The nanobody in this run covered a mixed surface on its target, a 2'-5' RNA ligase superfamily protein from Alphaproteobacteria. One side of the site was a helix bearing charged and aromatic side chains, the other was a pair of strands near the C terminus, and two loops completed the patch.

Target sequence: MIDADPLILTLAFDEPTFARFDGERRRHFPEALNRIPAHATLFHHLPGDRERGVIEAITALARTVPPPEVAVTGLRFTGRGVAYALDSDALARFRARLAQEFAAHLTAQDRQGWRPHVTVQNKVSPDTARALHADLSAGFAPFRFTAPGTLLWRYRGGPWDAVARLPFGENT

Starting nanobody: QVQLQESGGGLVQPGGSLRLSCAASGDVSSIYTVGWYRQSPGKQRELVATITYNGYTKHVYSVKGRFTISRENAKNAWYLQMNSLKPEDTGVYYCHAVTYLLYESWGQGTQVTVSS

Structure prediction before any mutation:
Amino acid sequence: MIDADPLILTLAFDEPTFARFDGERRRHFPEALNRIPAHATLFHHLPGDRERGVIEAITALARTVPPPEVAVTGLRFTGRGVAYALDSDALARFRARLAQEFAAHLTAQDRQGWRPHVTVQNKVSPDTARALHADLSAGFAPFRFTAPGTLLWRYRGGPWDAVARLPFGENT
Amino acid sequence: QVQLQESGGGLVQPGGSLRLSCAASGDVSSIYTVGWYRQSPGKQRELVATITYNGYTKHVYSVKGRFTISRENAKNAWYLQMNSLKPEDTGVYYCHAVTYLLYESWGQGTQVTVSS
């Protein structure tokens, strides 16, 4: 039986950066609604019935790309939540090359301009989100991390199922 | 950097019960999902049940209603309660952990034998 549930591709963080983002997510995301760890999505909906091909395509490209440096540049108010904004030209180029590879399968959401972010709060009142945005922004200093790879998941309607860790290559 | 040790296997009659334990050490705060897998002789390792860091569980159809996965956060331990055991449940049971960065760790396995 072919599992057709969609695949999700996210950025892997280094361990200290993950601990920071997920710690804030556990603190600020409503506990009853927080089903997945902190993440930064590259593709929301890749074809689940093509899992082997998806893994092969990502693996082949990722091994040619050194781990990109990623800047965490500030906070974004999202209406009912708060996210950190990410910026990396190298990561954007990697994502764009994959988008070309997957073009026949992308949803409208994944074809649009890509604005990478890490949500630490959602599904709260706008006033609660504005308060957190102000608090986090007041104390925020920009920082950078090196992304070791990407992570592939399967969407199930709740917690995501882990599928594959897909590391970036070494600098050649 | 997560180490897993299983215990609780043994010989049991059909219809009997066993409780398997999995103790984790190392970077246990990084664990996203723990699962129990089993391997019968001559067959591939198969999933039995999983539990996420926030308590969401899944069980495969063949064990649903008979097996229950659970965890004890204070002890960094996970359990598989196996009731109404059948000879088909015989095999080596492995604890498996996946971190939120998708690193995997396996225990060494514990033998479960259901004799007819």

All the structures and outcomes described here were computed, with each design judged at its predicted interface, and none was measured. Residues are numbered sequentially along each chain, without an antibody numbering scheme. In each round a script mutated the incumbent, the best design so far, and the variant was compared with it.

In the starting model, the binder's CDR1 placed Tyr32 against the target's Pro37 and Trp153. CDR2 reached the target's Arg26 and the loops around Asn34 and Pro159, with binder Lys58 forming a salt bridge to target Asp161. CDR3 spanned the site, from Tyr100 on the target's helix to Leu102 and Tyr103 on its strands.

## Round 1: CDR3 position 102

Leu102Tyr caused a large decrease in predicted affinity. The binder's leucine had packed against the target's Leu151, Trp153, Ala162, Ala164 and Arg165, a mostly nonpolar patch on the strands. With tyrosine there, no reliable pose emerged, so its contacts could not be read. A long, rigid ring with a polar tip probably fits poorly where a compact aliphatic group had sat. The starting design remained the incumbent.

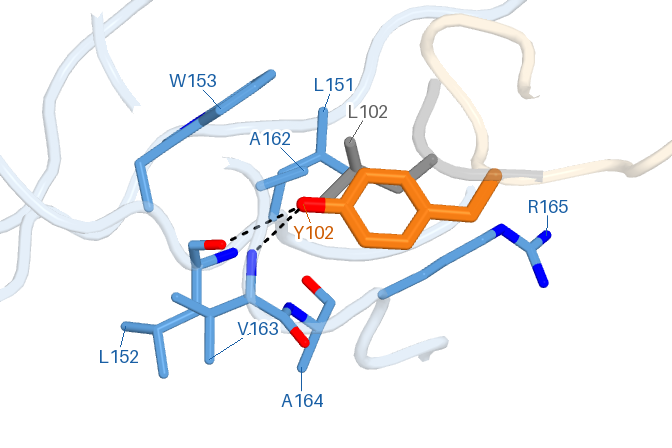
Leu102Tyr beside target Leu151, Trp153, Ala162, Ala164 and Arg165, with the old side chain in gray, the new one in orange and the target's residues in blue. The close-ups each come from a single predicted structure, whose polar contacts are dashed; only those that persist from model to model count as bonds in the text.

## Round 2: CDR1 and CDR3 together

Tyr32Glu + Leu102Gly was strongly disfavored by the calculation. Besides packing on target Pro37 and Trp153, the binder's Tyr32 had hydrogen-bonded to the backbone of target Trp160. Glutamate offered a charge in place of that ring, while glycine left nothing to cover the strand patch. The complex could not be modelled with confidence, and either mutation might have been responsible.

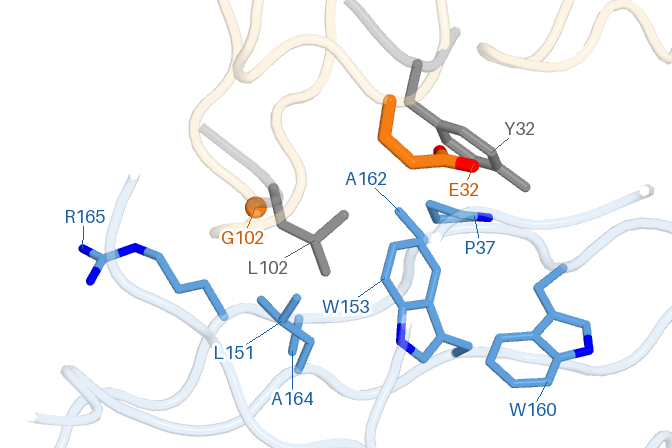
Tyr32Glu + Leu102Gly, shown with target Pro37, Leu151, Trp153, Trp160 and Ala162.

## Round 3: Positions 27 and 101

The variant Asp27Leu + Leu101Ile was predicted to bind more weakly. Binder Asp27 had sat near the like charge of target Glu15, whereas leucine found no lasting partner. Leu101 had only grazed target Phe13, Glu15, Leu151 and Arg165; isoleucine packed on Leu151, and binder Tyr53 gained a hydrogen bond to the backbone of target Ile36. These changes look helpful on paper and do not explain the loss.

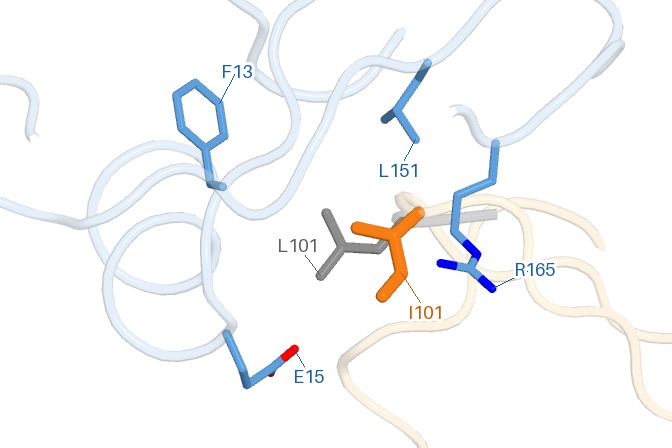
Leu101Ile, with target Phe13, Glu15, Leu151 and Arg165 around it.

## Round 4: Adjacent CDR3 leucines

With Leu101Ser + Leu102Glu, the modelled interface deteriorated severely. Both binder leucines became polar, and no dependable pose was found. Burying a carboxylate against target Leu151 and Trp153 would be costly, even with Arg165 nearby, although the serine may have contributed too.

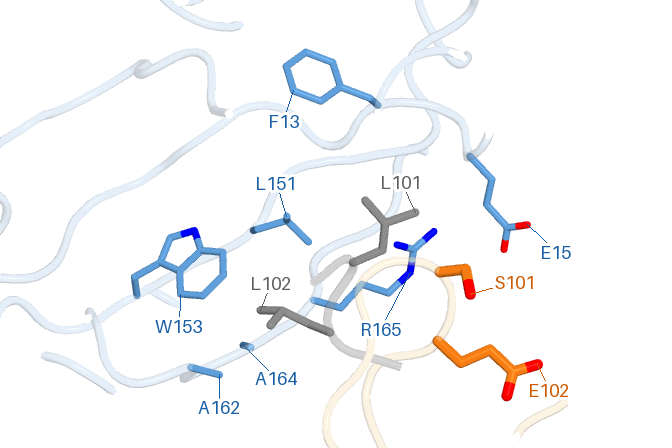
Leu101Ser + Leu102Glu laid onto the earlier design's pose, near target Phe13, Glu15, Leu151, Trp153 and Arg165.

## Round 5: Positions 52 and 101

Thr52Ile + Leu101Met was predicted to weaken binding. In the binder's CDR2, isoleucine kept the threonine's contact with target Pro159 and added one with Arg35, which binder Tyr56 now also touched. Met101 reached out to target Ala12 and Pro148. Meanwhile binder Tyr100 lost its packing on target Pro37, so the new peripheral contacts may have come at the expense of a more central one. Neither mutation was kept.

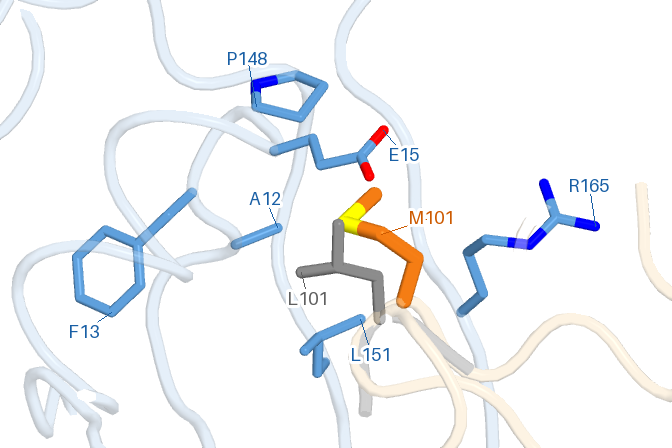
Leu101Met, shown with target Ala12, Phe13, Glu15, Pro148, Leu151 and Arg165.

## Round 6: Positions 56 and 102

Predicted affinity fell steeply with Tyr56Val + Leu102Thr. The binder's Tyr56 had rested on target Pro159, a common pairing of aromatic and proline rings that valine cannot reproduce. Threonine is shorter and more polar than leucine and would probably cover the target's strands less well. The pose was too uncertain to say which mattered more.

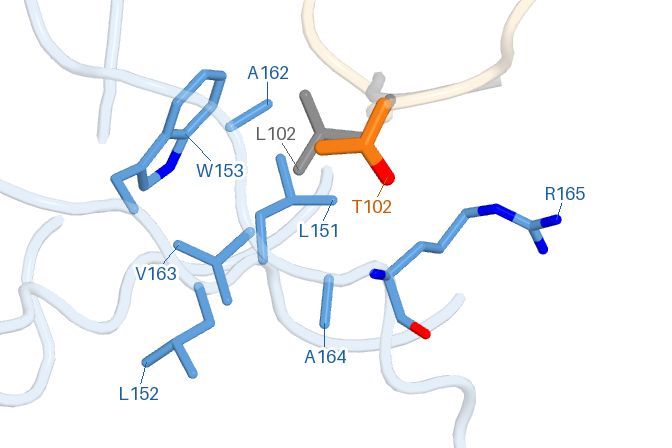
Leu102Thr against the target strands, including Leu151, Trp153, Ala162, Ala164 and Arg165.

## Round 7: CDR1 position 33

Thr33Ser increased predicted affinity, and the variant became the incumbent. Neither residue made a persistent contact with the target, so the contacts offer no explanation. Removing a methyl group next to binder Tyr32 might have let the loop settle more comfortably, but that is conjecture.

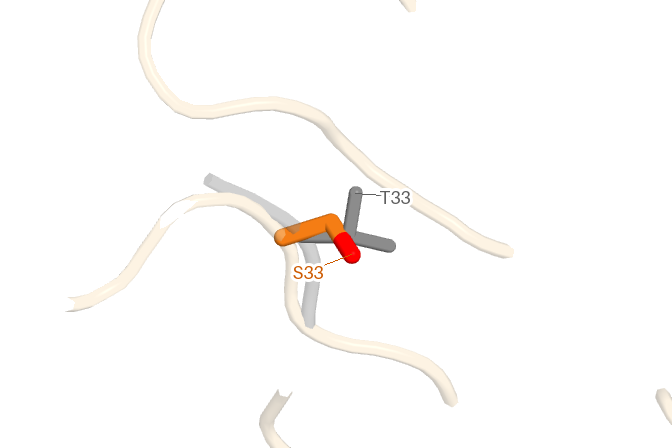
Thr33Ser, with no target residue close enough to be drawn.

## Round 8: Positions 101 and 103

The calculation disfavored Leu101Tyr + Tyr103Arg relative to the new incumbent. Binder Tyr101 packed on target Asp14, Glu15 and Phe18 and hydrogen-bonded to Glu15. Binder Arg103, however, merely brushed Glu15, giving up the packing and hydrogen bond that tyrosine had made with target Arg165.

The whole pose also shifted. The backbone of binder Gln1 bonded to target Glu15, and binder Tyr32 and Tyr53 picked up target Ala162 and Trp153, respectively. But Tyr32 lost target Pro37 and Trp160, and binder Tyr56 left target Pro159. The new contacts apparently did not repay those losses.

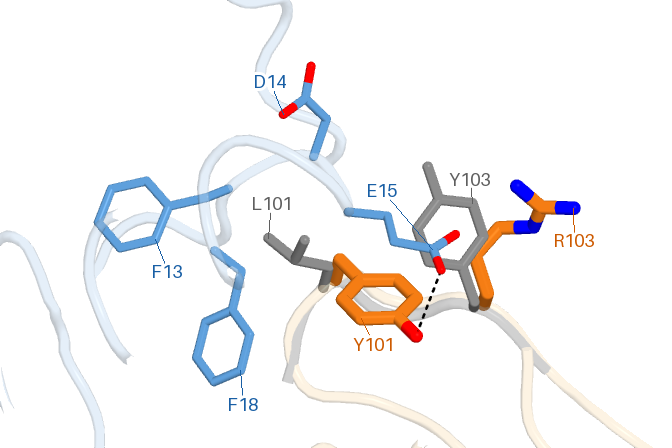
Leu101Tyr + Tyr103Arg with the old binder laid onto the new pose, beside target Phe13, Asp14, Glu15 and Phe18.

## Round 9: Positions 32 and 102

Tyr32Arg + Leu102Tyr was predicted to bind far more weakly. The mutations removed the binder's aromatic ring from target Pro37 and its leucine from the strands, both of which had also touched target Trp153. No trustworthy pose remained. Since Leu102Tyr alone had done as much in round 1, little could be learned about the arginine.

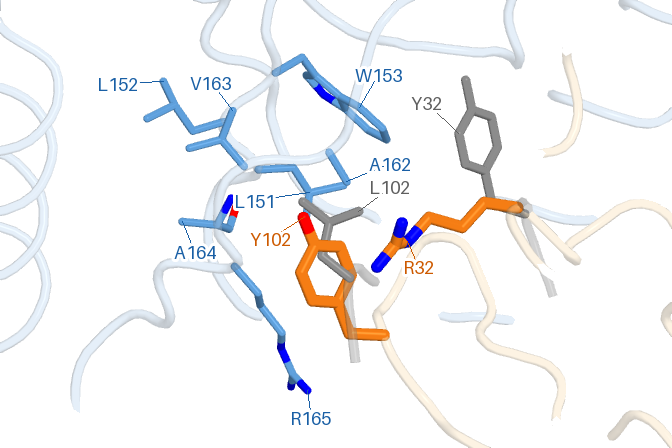
Tyr32Arg + Leu102Tyr, with target Leu151, Trp153, Ala162, Ala164 and Arg165 drawn.

## Round 10: CDR3 position 98

Val98Thr left predicted affinity essentially unchanged. The two side chains have nearly the same shape, and each made only glancing contact with target Ala162. Exchanging a methyl for a hydroxyl seemed to matter little at so loose a contact, and the incumbent kept its valine.

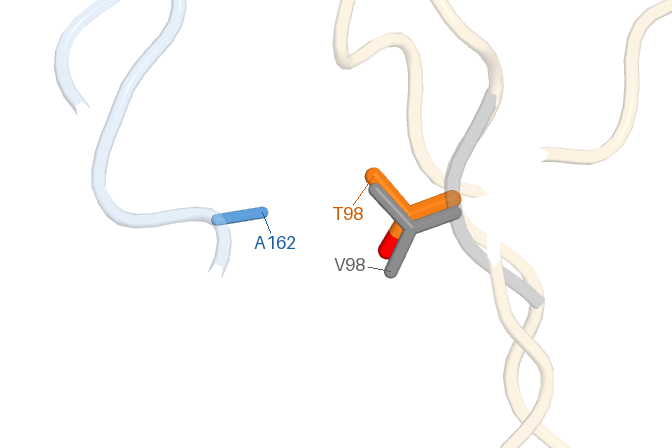
Val98Thr next to target Ala162.

## Round 11: Two CDR2 positions

The modelled interface deteriorated with Asn54Trp + Tyr56Ile. In this incumbent, binder Asn54 only skimmed target Asn34 and Arg35, whereas tryptophan packed on both and on Ile36. Binder Ile56 retained target Pro159 and added Arg35. The longer contact list does not account for the result, though bulky nonpolar groups may be a poor match for this partly polar loop.

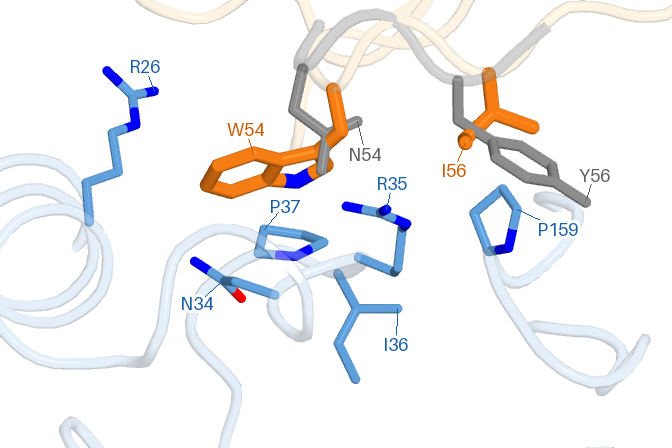
Asn54Trp + Tyr56Ile, shown with target Asn34, Arg35, Ile36 and Pro159.

## Round 12: CDR3 position 104

Glu104Gln made no appreciable difference to predicted binding. Neither side chain engaged the target consistently, which fits the indifference to removing this binder charge. The incumbent stayed as it was.

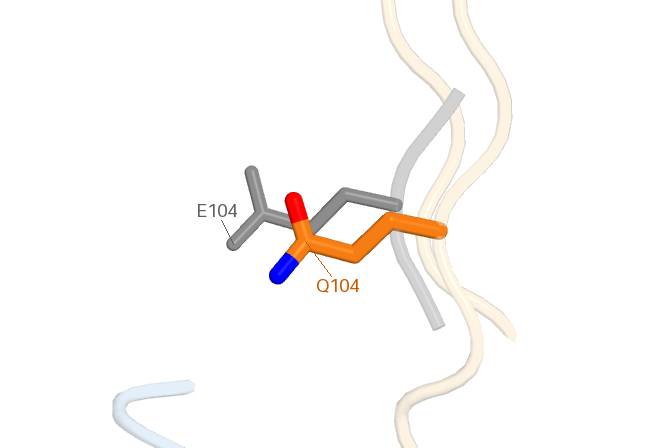
Glu104Gln, with no target residue near enough to appear.

## Round 13: Positions 53 and 100

Tyr53Asn + Tyr100Lys produced a large increase in predicted affinity, and both mutations were carried forward. Binder Tyr53 had packed on target Arg26, while asparagine had no stable contact. Binder Tyr100 had packed on target Phe18 and Pro37 and hydrogen-bonded to Arg26. Lysine preserved the packing and formed a salt bridge with target Asp22, although it also brought a positive charge close to Arg26.

Lysine plausibly suits this spot because its methylene groups can lie on a nonpolar surface while its amine reaches an acid. Still, the mutations arrived together, so the gain cannot be assigned to either one.

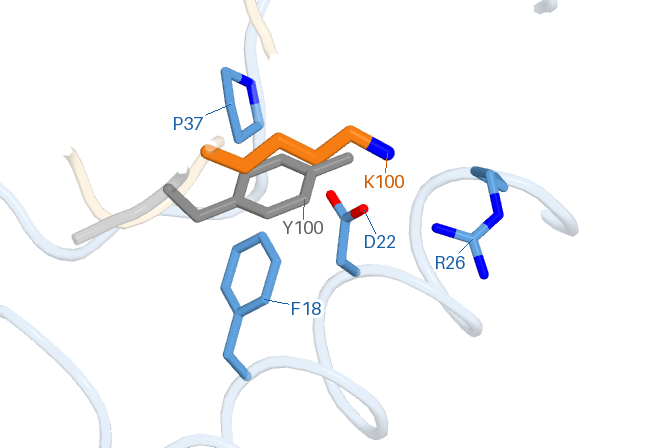
Tyr100Lys among target Phe18, Asp22, Arg26 and Pro37.

## Round 14: CDR1 position 32

Against this incumbent, Tyr32Gly was predicted to weaken binding. Glycine lost the packing on target Pro37 and Trp153 and the hydrogen bond to the Trp160 backbone, and gained nothing in return. As a single mutation, it gave direct support to the value of the binder's tyrosine, though added loop flexibility may also have played a part.

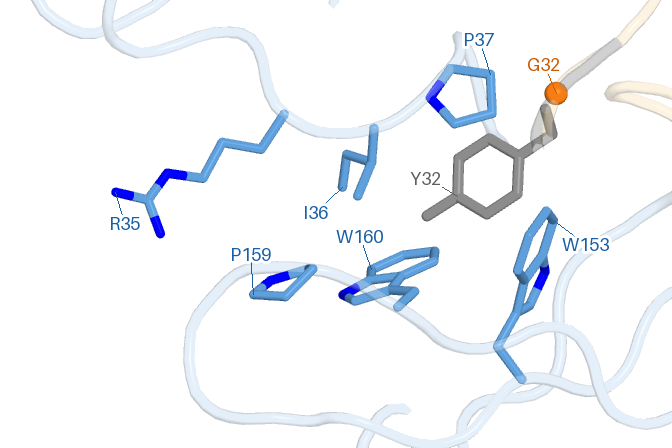
Tyr32Gly, shown with target Pro37, Trp153, Pro159 and Trp160.

## Round 15: Positions 58 and 101

Lys58Met + Leu101Phe was heavily disfavored by the calculation. Binder Lys58 had paired with target Asp161, despite the like charge of nearby Arg156. Binder Leu101 was by now well seated, packing on target Glu15 and Phe18 with its backbone hydrogen-bonded to Arg165. Methionine cannot form the salt bridge, and phenylalanine may have crowded the helix, but without a credible pose the two effects could not be separated.

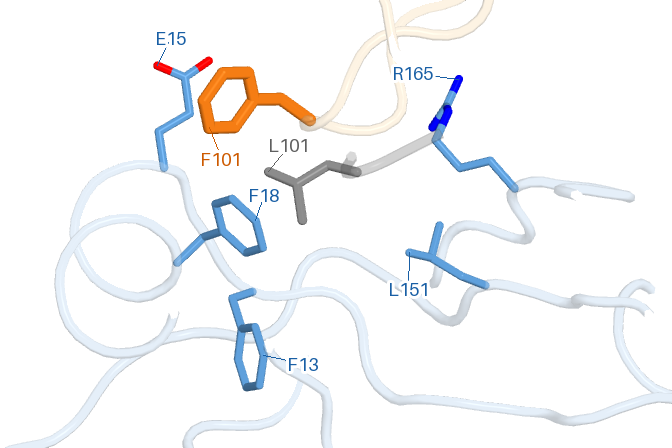
Leu101Phe near target Phe13, Glu15, Phe18, Leu151 and Arg165.

## Round 16: Positions 54 and 100

Asn54Asp + Lys100Met was predicted to bind about as tightly as the incumbent, which was retained. Binder Asn54 had been hydrogen-bonded to the backbone of target Asn34; aspartate, which lacks the amide donor, only brushed target Arg35 and Pro159. Binder Tyr56 also lost a hydrogen bond to Arg35.

Met100 kept the packing on target Phe18 and Pro37, shedding both the salt bridge to Asp22 and the repulsion from Arg26. Those two effects may roughly cancel. At least in this pairing, the salt bridge was dispensable.

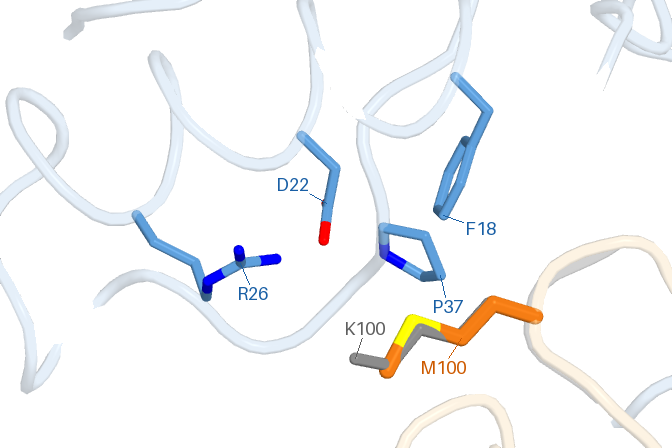
Lys100Met with target Phe18, Asp22, Arg26 and Pro37.

## Round 17: CDR3 position 100

Predicted affinity decreased with Lys100Phe. The ring still packed on target Phe18 and Pro37, but the salt bridge to Asp22 was gone. Methionine had lacked that bridge too without a net penalty, so charge is unlikely to be the whole explanation. A flexible, unbranched chain may fit here better than a rigid ring, with the caveat that methionine was tested alongside another mutation. Lysine stayed.

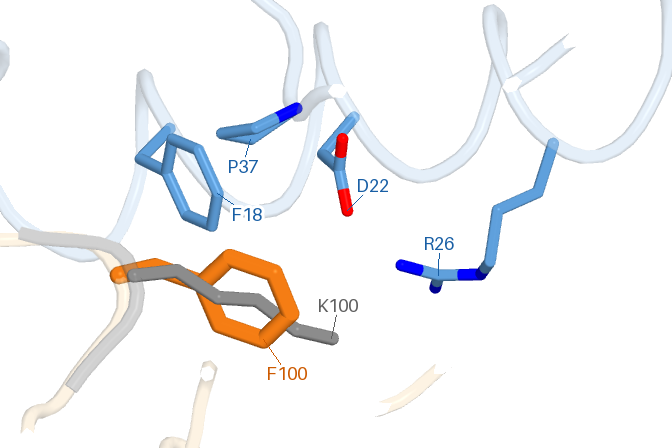
Lys100Phe facing target Phe18, Asp22, Arg26 and Pro37.

## Round 18: Positions 54 and 101

Asn54Glu + Leu101Val was disfavored by the calculation. Binder Glu54 made only slight contact with target Asn34, losing the hydrogen bond to its backbone. Binder Val101 kept its packing on target Phe18 and its backbone bond to Arg165 but no longer packed on Glu15, presumably because it is shorter. Either loss could have contributed, and the incumbent stood.

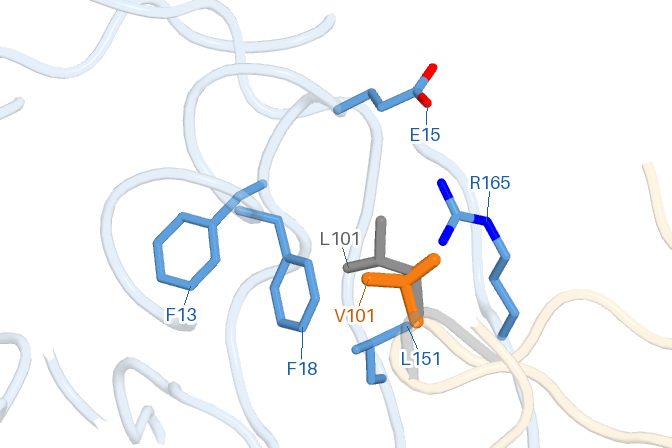
Leu101Val, shown with target Phe13, Glu15, Phe18, Leu151 and Arg165.

## The resulting design

The best design was the round 13 variant, carrying Thr33Ser + Tyr53Asn + Tyr100Lys. It was predicted to bind far more tightly than the starting nanobody, and its interface was modelled with confidence.

Final nanobody: QVQLQESGGGLVQPGGSLRLSCAASGDVSSIYSVGWYRQSPGKQRELVATITNNGYTKHVYSVKGRFTISRENAKNAWYLQMNSLKPEDTGVYYCHAVTKLLYESWGQGTQVTVSS

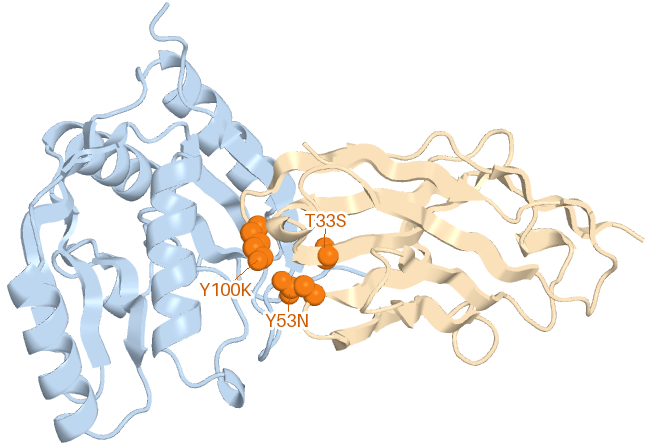
The whole final complex, with the target in pale blue, the binder in pale orange and the side chains that differ from the start as orange spheres.

## What this target wants

The predictions favored leucine at binder position 102, covering target Leu151, Trp153, Ala162 and Ala164. Every variant that replaced it lost a well-defined pose, although only tyrosine was tested alone. They also favored tyrosine at binder position 32, where a ring could pack on target Pro37 and Trp153 and a hydroxyl could reach the Trp160 backbone. At binder position 100, they favored a long, flexible side chain across target Phe18 and Pro37: lysine, which also reached Asp22, or possibly methionine, in preference to phenylalanine.

The supporting positions were only mutated in pairs, so the evidence for them is softer. In CDR3, the favored design kept Leu101 against target Glu15 and Phe18, and Tyr103 against target Arg165. In CDR2, it kept Thr52 and Tyr56 on target Pro159, Asn54 at the backbone of target Asn34, and Lys58 paired with target Asp161. Binder Ser33 was favored for reasons the contacts did not reveal, Asn53 came in with Lys100, and positions 98 and 104 tolerated conservative changes.

The calculations argued against putting aromatic, polar or very small residues at binder position 102, against stripping the ring from position 32, and against adding bulk merely to touch more of the target. Several variants gained peripheral contacts and were still predicted to bind more weakly.